Designing a minibinder against a bacterial Mop domain-containing protein

Target sequence: MKLSARNQLEGTVTLVKAGPINAEVVIDAGGQKITSIISLDALEELGIKEGSTVTALFKASSVLLMA

Starting minibinder: SNPAPKVAMAPGGMLIVAAPGGLAGLSAKDIMNLAKSAAKNAESEKDKEDMSEFLKDLLENFKEKAKSEKDIKKYKALKKFIEETIKKMEKKLQ

The two are predicted to dock like this:
Amino acid sequence: MKLSARNQLEGTVTLVKAGPINAEVVIDAGGQKITSIISLDALEELGIKEGSTVTALFKASSVLLMA
Amino acid sequence: SNPAPKVAMAPGGMLIVAAPGGLAGLSAKDIMNLAKSAAKNAESEKDKEDMSEFLKDLLENFKEKAKSEKDIKKYKALKKFIEETIKKMEKKLQ
């Protein structure tokens, strides 16, 4: 799909760990692990759990490289 | 059943889209639901810009796939809905 966000990673949620103010969400995208921290409000809005299909979208400018 | 697709902001300008069938083949109804979710979750000016860009991209992809008179009619309704949704995000009343 053509999106202005150049990075589109579809994956499966493998962990949802709610803390006191935020939740940790881990996504397995093609064998690569994406870890995100979102607010509890965002978690409730998304309605996701382990096994949910999600897509992470982010712009090229958000990528850090190390060689 | 099938929950409506949703979208939320994560730190660093990342969007997380919860769509059971992924982003491919989103119906007009799915895109309208994503627009509602985006309007609900965009709080900062940066969030509103990112969500607006995302919604416009979805609309353009739908337009490219619209072949029938019914699809073109759906596209026109969807365009109006998305434009209205973006306007609501800008006013912070929604």
């Amino acid at each position: 799909m053509k999106l202005s966000a150049r990075n589109q990673l579809e994956g499966t949620v493998t962990l949802v760990k709610a803390g006191p103010i935020n939740a940790e969400v881990v996504i397995d995208a093609g064998g690569q692990k994406i870890t995100s921290i979102i607010s509890l409000d965002a978690l409730e809005e998304l309605g996701i759990k382990e096994g949910s299909t999600v897509t992470a979208l982010f712009k090229a400018s958000s990528v850090l490289l190390m060689a | 059943s099938n929950p409506a697709p949703k979208v939320a902001m994560a730190p660093g300008g990342m969007l997380i889209v919860a769509a059971p069938g992924g982003l491919a083949g989103l119906s007009a109804k799915d895109i309208m639901n994503l627009a509602k979710s985006a309007a609900k979750n965009a709080e900062s000016e940066k969030d509103k810009e990112d969500m607006s860009e995302f919604l416009k991209d979805l609309l353009e992809n739908f337009k490219e796939k619209a072949k029938s008179e019914k699809d073109i009619k759906k596209y026109k309704a969807l365009k109006k809905f998305i434009e209205e949704t973006i306007k609501k995000m800008e006013k912070k009343l929604q």

All structures and binding effects here are model predictions, and experiments might show something different.

Step 1. The mutation L15→I is on the binder's second strand, where L15 rests against target L57 and shares a backbone hydrogen bond with it. The variant ranks level with the starting design, which remains the incumbent. I15 keeps both interactions, so either aliphatic shape seems to serve.

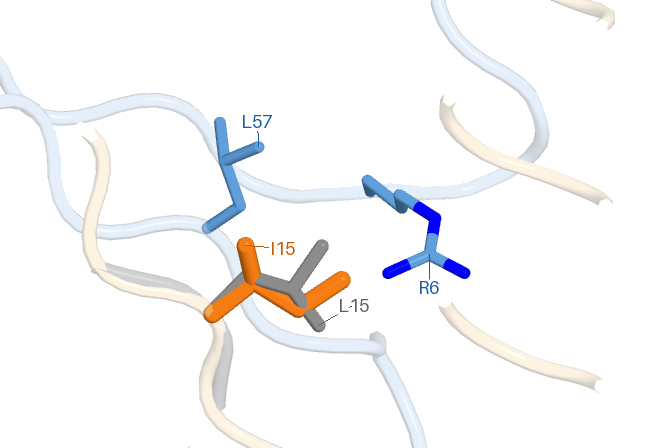
L15→I beside target R6 and L57, with the old side chain in gray, the new one in orange and target residues in blue. In every panel, a dashed line is a polar contact in that particular model; some don't hold up in repeat predictions, and the text doesn't count them.

Step 2. F54→V shrinks a residue on the binder's second helix that also lies against target L57. This ranks lower and is dropped. Valine still reaches L57, but probably buries less of it than the phenyl ring does.

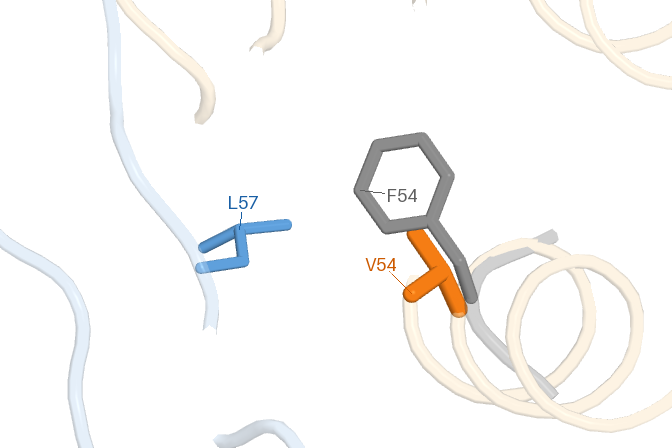
F54→V shown with target L57.

Step 3. N41→Q lengthens by one carbon an amide on the binder's first helix that touches target E45. The variant ranks higher and becomes the incumbent. Q41 still touches E45, while binder K40 loses its salt bridge to that residue and binder E43 comes near the like-charged target D41. These shifts do not explain the gain, though the longer neutral side chain may fit more comfortably.

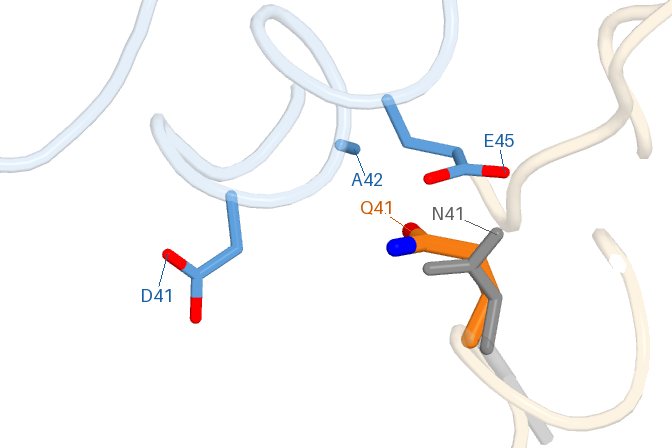
N41→Q with target D41, A42 and E45.

Step 4. F54→H puts a more polar ring in place of the binder phenylalanine that covers target L57. It ranks far below the incumbent, and no reliable binding pose is predicted. Taken with the valine result, this suggests that the position needs both bulk and a nonpolar surface.

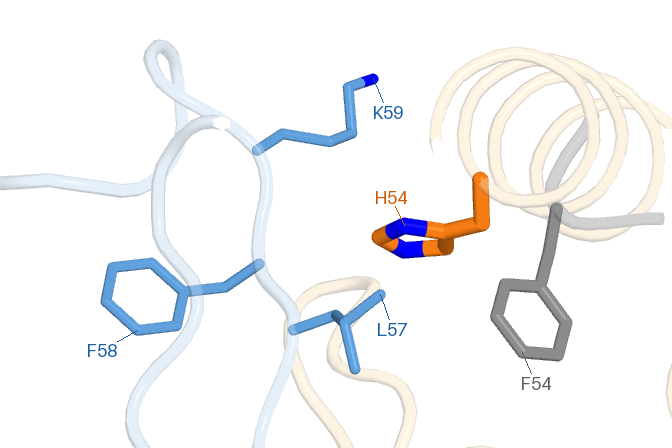
F54→H alongside target L57, F58 and K59.

Step 5. Binder M14, on the second strand, nestles against target A56 and F58. With M14→F the design ranks lower, and the mutation is discarded. F14 retains the F58 contact but not the one with A56, perhaps because a rigid ring cannot settle where the flexible methionine does.

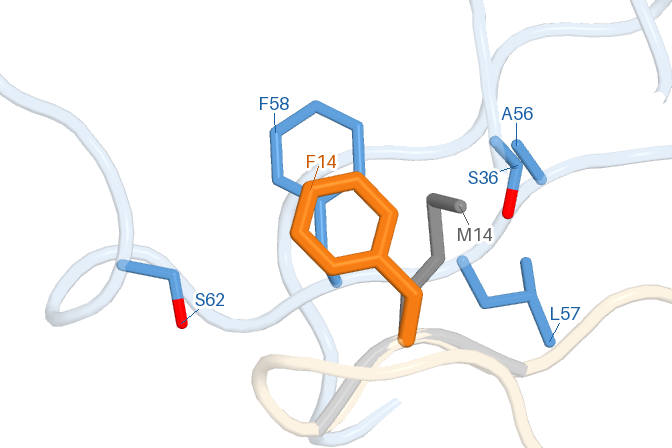
M14→F among target S36, A56, L57, F58 and S62.

Step 6. L23→R introduces a positive charge into a binder loop, at a leucine touching target M1, T55 and L57. The design falls far lower in rank and has no dependable predicted pose. Arginine is probably costly to bury against this largely nonpolar patch.

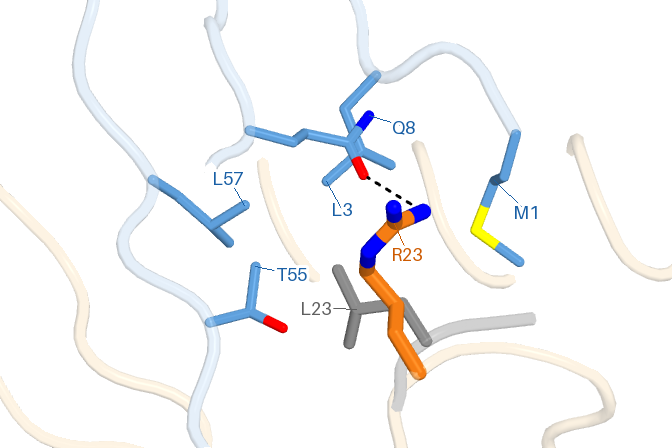
L23→R with target M1, L3, Q8, T55 and L57.

Step 7. M14→Y places a phenol ring at the binder position that contacts target A56 and F58. The result ranks below the incumbent. Like phenylalanine, tyrosine touches only F58, which adds to the impression that an aromatic ring fits this space poorly.

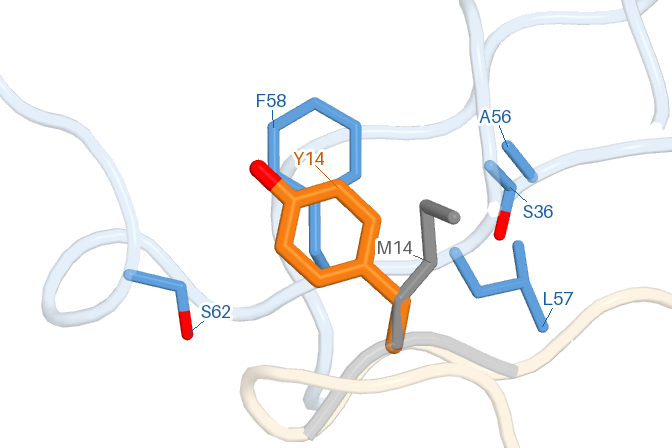
M14→Y and target S36, A56, L57, F58 and S62.

Step 8. Binder E53, on the second helix, touches and hydrogen-bonds to target S4 and forms a salt bridge with target K59. E53→Y leaves the rank essentially unchanged and is not adopted. Y53 makes no consistent contact with the target, so the glutamate's interactions appear dispensable, possibly because water competes for them.

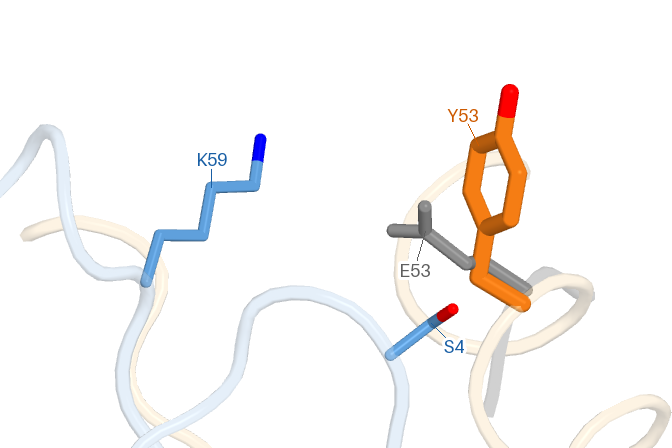
E53→Y near target S4 and K59.

Step 9. S37→K replaces a small residue on the binder's first helix that hydrogen-bonds to target E45. The variant ranks far lower. K37 lies against E45 and forms a salt bridge with it, and binder M14 gains a contact with target I34. However, binder Q41 loses touch with E45, binder E53 loses its hydrogen bond to target S4, and binder E43 moves away from target D41. The long lysine may crowd out Q41 and shift the binder, at a cost the new charge pair cannot repay.

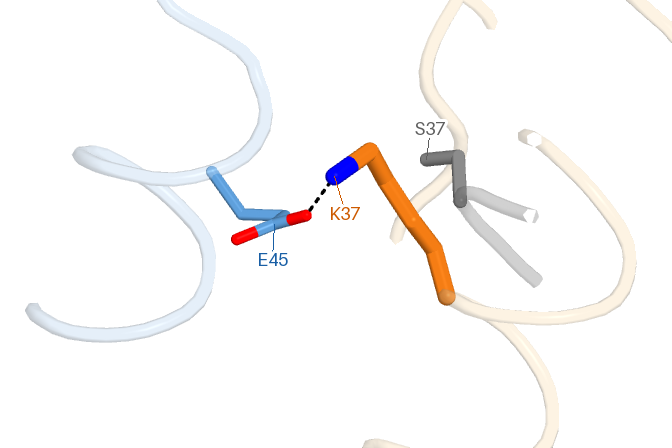
S37→K next to target E45.

Step 10. L23→D puts a short acid in place of the binder loop leucine that meets target M1, T55 and L57. It ranks far beneath the incumbent, and the prediction settles on no trustworthy pose. Since charges of both signs fare badly here, the likely cause is the exchange of a hydrophobic side chain for one that needs water.

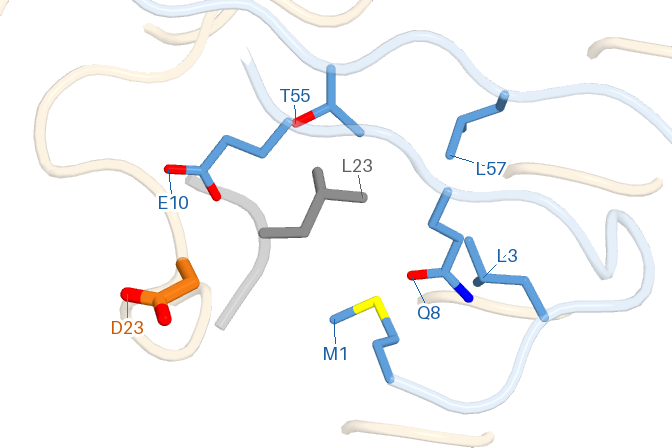
L23→D laid onto the earlier design's pose, with target M1, L3, Q8, E10, T55 and L57.

Step 11. M14→I gives the binder a branched aliphatic residue where methionine meets target A56 and F58. The two designs rank about equally, so the incumbent stays. I14 touches only F58, as the aromatic variants do, but binder I16 now reaches A56. The more compact side chain may let its neighbor make up the lost contact.

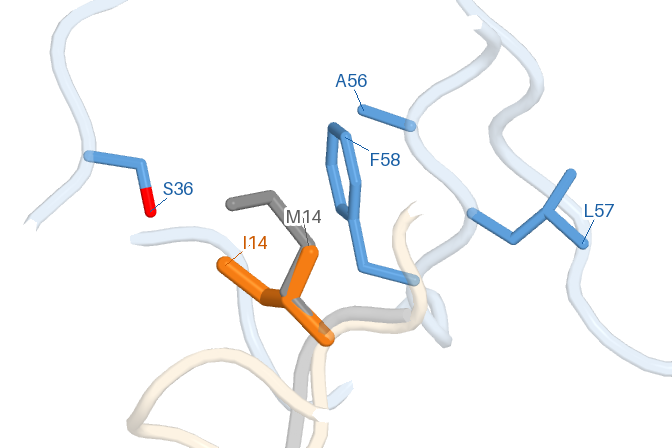
M14→I with target S36, A56, L57 and F58.

Step 12. Q41→E turns the binder amide resting on target E45 into an acid of nearly the same shape. This ranks lower, and Q41 is kept. E41 touches target A42 and E45, bringing two negative charges together. Binder S37 loses its hydrogen bond to E45, and binder K6 trades its packing there for a hydrogen bond to the E45 backbone. Binder A8 leaves target A42, while binder M14 gains target I34. Charge repulsion is the likeliest reason for the drop.

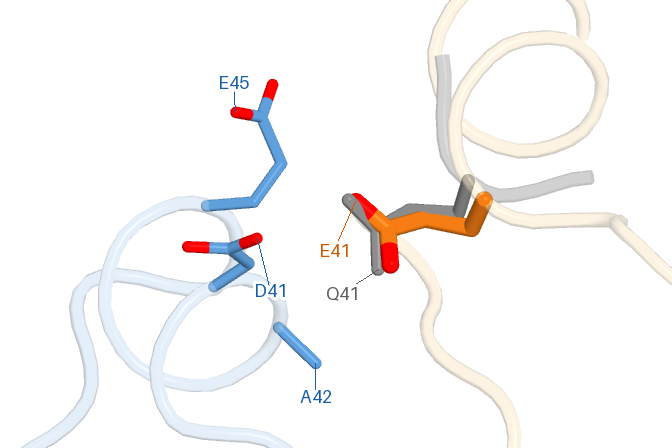
Q41→E facing target D41, A42 and E45.

Step 13. Binder D57, on the second helix, lies against target L3 and S4 and hydrogen-bonds to both the backbone and side chain of S4. D57→E makes no real difference to the rank and is not carried forward. E57 keeps L3 but gives up S4 for a salt bridge with target R6. Binder E53 also leaves S4 to pair with R6, and binder D50 gains a backbone hydrogen bond to R6. One polar network seems to substitute for another of similar worth.

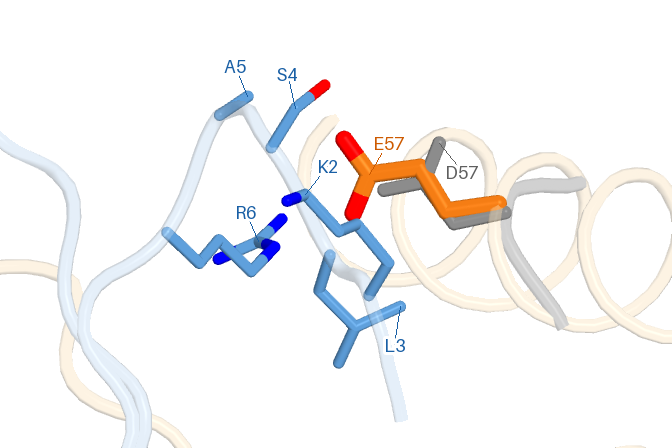
D57→E beside target K2, L3, S4, A5 and R6.

Step 14. E53→M removes the binder carboxylate that bonds with target S4 and K59. The variant ranks on a par with the incumbent, which is retained. M53 touches S4 but has neither the hydrogen bond nor the salt bridge. As with tyrosine, the charge seems not to be missed.

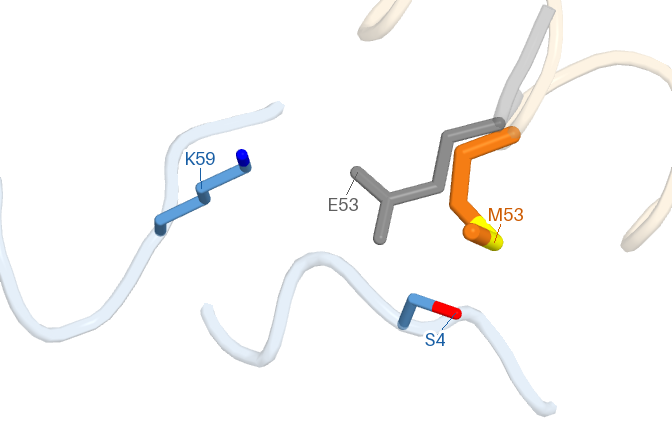
E53→M with target S4 and K59.

Step 15. A18→M enlarges a residue on the binder's second strand that only grazes target L46, I48, T53 and V54. The design ranks lower, so alanine stays. M18 does press against I48 and V54, while binder E53 loses its hydrogen bond to target S4. That bond looks expendable from the mutations at 53, so a more plausible cause is that methionine is too large for the gap.

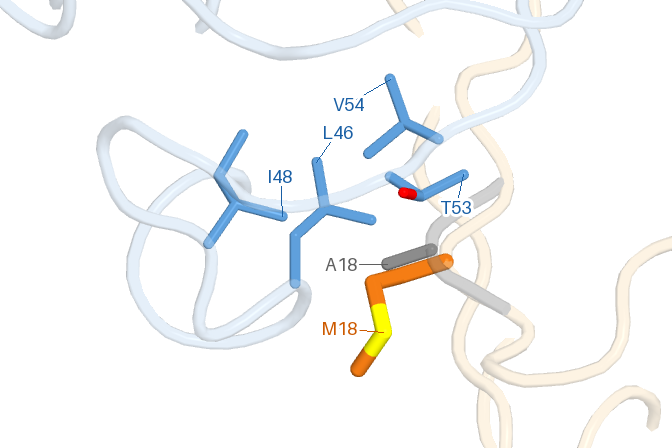
A18→M among target L46, I48, T53 and V54.

Step 16. P11→E replaces a proline on the binder's first strand that sits against target I37. It ranks higher and takes over as the incumbent, with Q41 still in place. E11 keeps the contact and adds a backbone-to-backbone hydrogen bond with I37. Binder K6 also gains a salt bridge to target E45, and binder M14 and I16 reach target I34 and A56, respectively. Proline has no backbone NH to donate, so the benefit may come from better strand pairing more than from the charge, although no other residue is tried here.

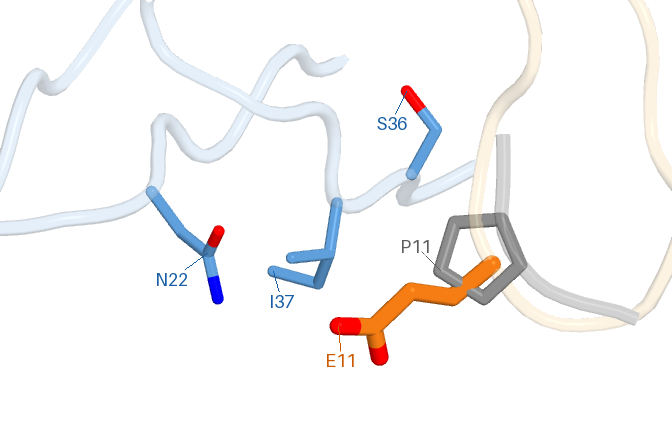
P11→E with target N22, S36 and I37.

Step 17. L15→I is tried again, now with Q41 and E11 present, at the binder leucine that packs and pairs with target L57. The rank holds about steady and L15 stays. Isoleucine once more preserves both the side-chain contact and the backbone hydrogen bond, which probably accounts for the tie.

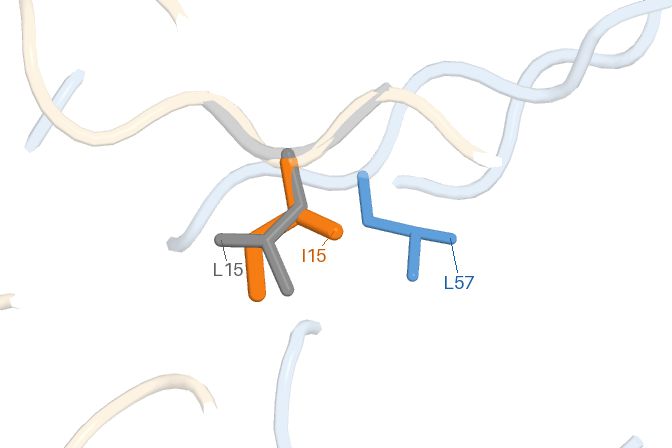
L15→I against target L57.

The best design overall comes from step 16 and carries N41→Q and P11→E. It ranks far higher than the starting design, and its interface is predicted with confidence.

Final minibinder: SNPAPKVAMAEGGMLIVAAPGGLAGLSAKDIMNLAKSAAKQAESEKDKEDMSEFLKDLLENFKEKAKSEKDIKKYKALKKFIEETIKKMEKKLQ

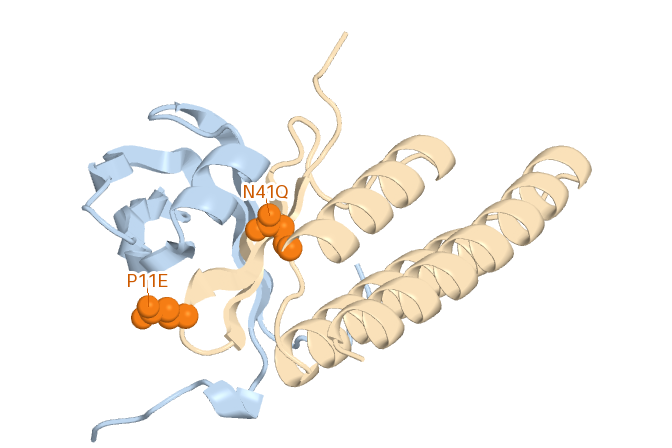
The whole final complex, with the target in pale blue, the binder in pale orange and the side chains that differ from the start as orange spheres.

For this target, the predictions favor a binder that pairs with its strands and covers the adjoining nonpolar surface. Binder L15 and V17 make backbone hydrogen bonds with target L57 and T55, and a non-proline residue at binder position 11, here glutamate, adds one with target I37. Around target L57 and M1, the preference is for a large hydrophobe at binder 54, leucine at 23, and leucine or isoleucine at 15. Valine or histidine at 54 and a charge of either sign at 23 are best avoided. Binder 14, against target F58, does better with methionine or isoleucine than with an aromatic ring, and binder 18 does better with alanine than with methionine.

Beside target E45, the predictions favor neutral polar residues on the binder's first helix, with serine at 37 and glutamine at 41. An acid at 41 ranks lower, and lysine at 37 far lower despite its salt bridge. The polar contacts with target S4 and K59 are more forgiving, since binder 53 accepts tyrosine or methionine and binder 57 accepts either acid, with no clear change in predicted binding.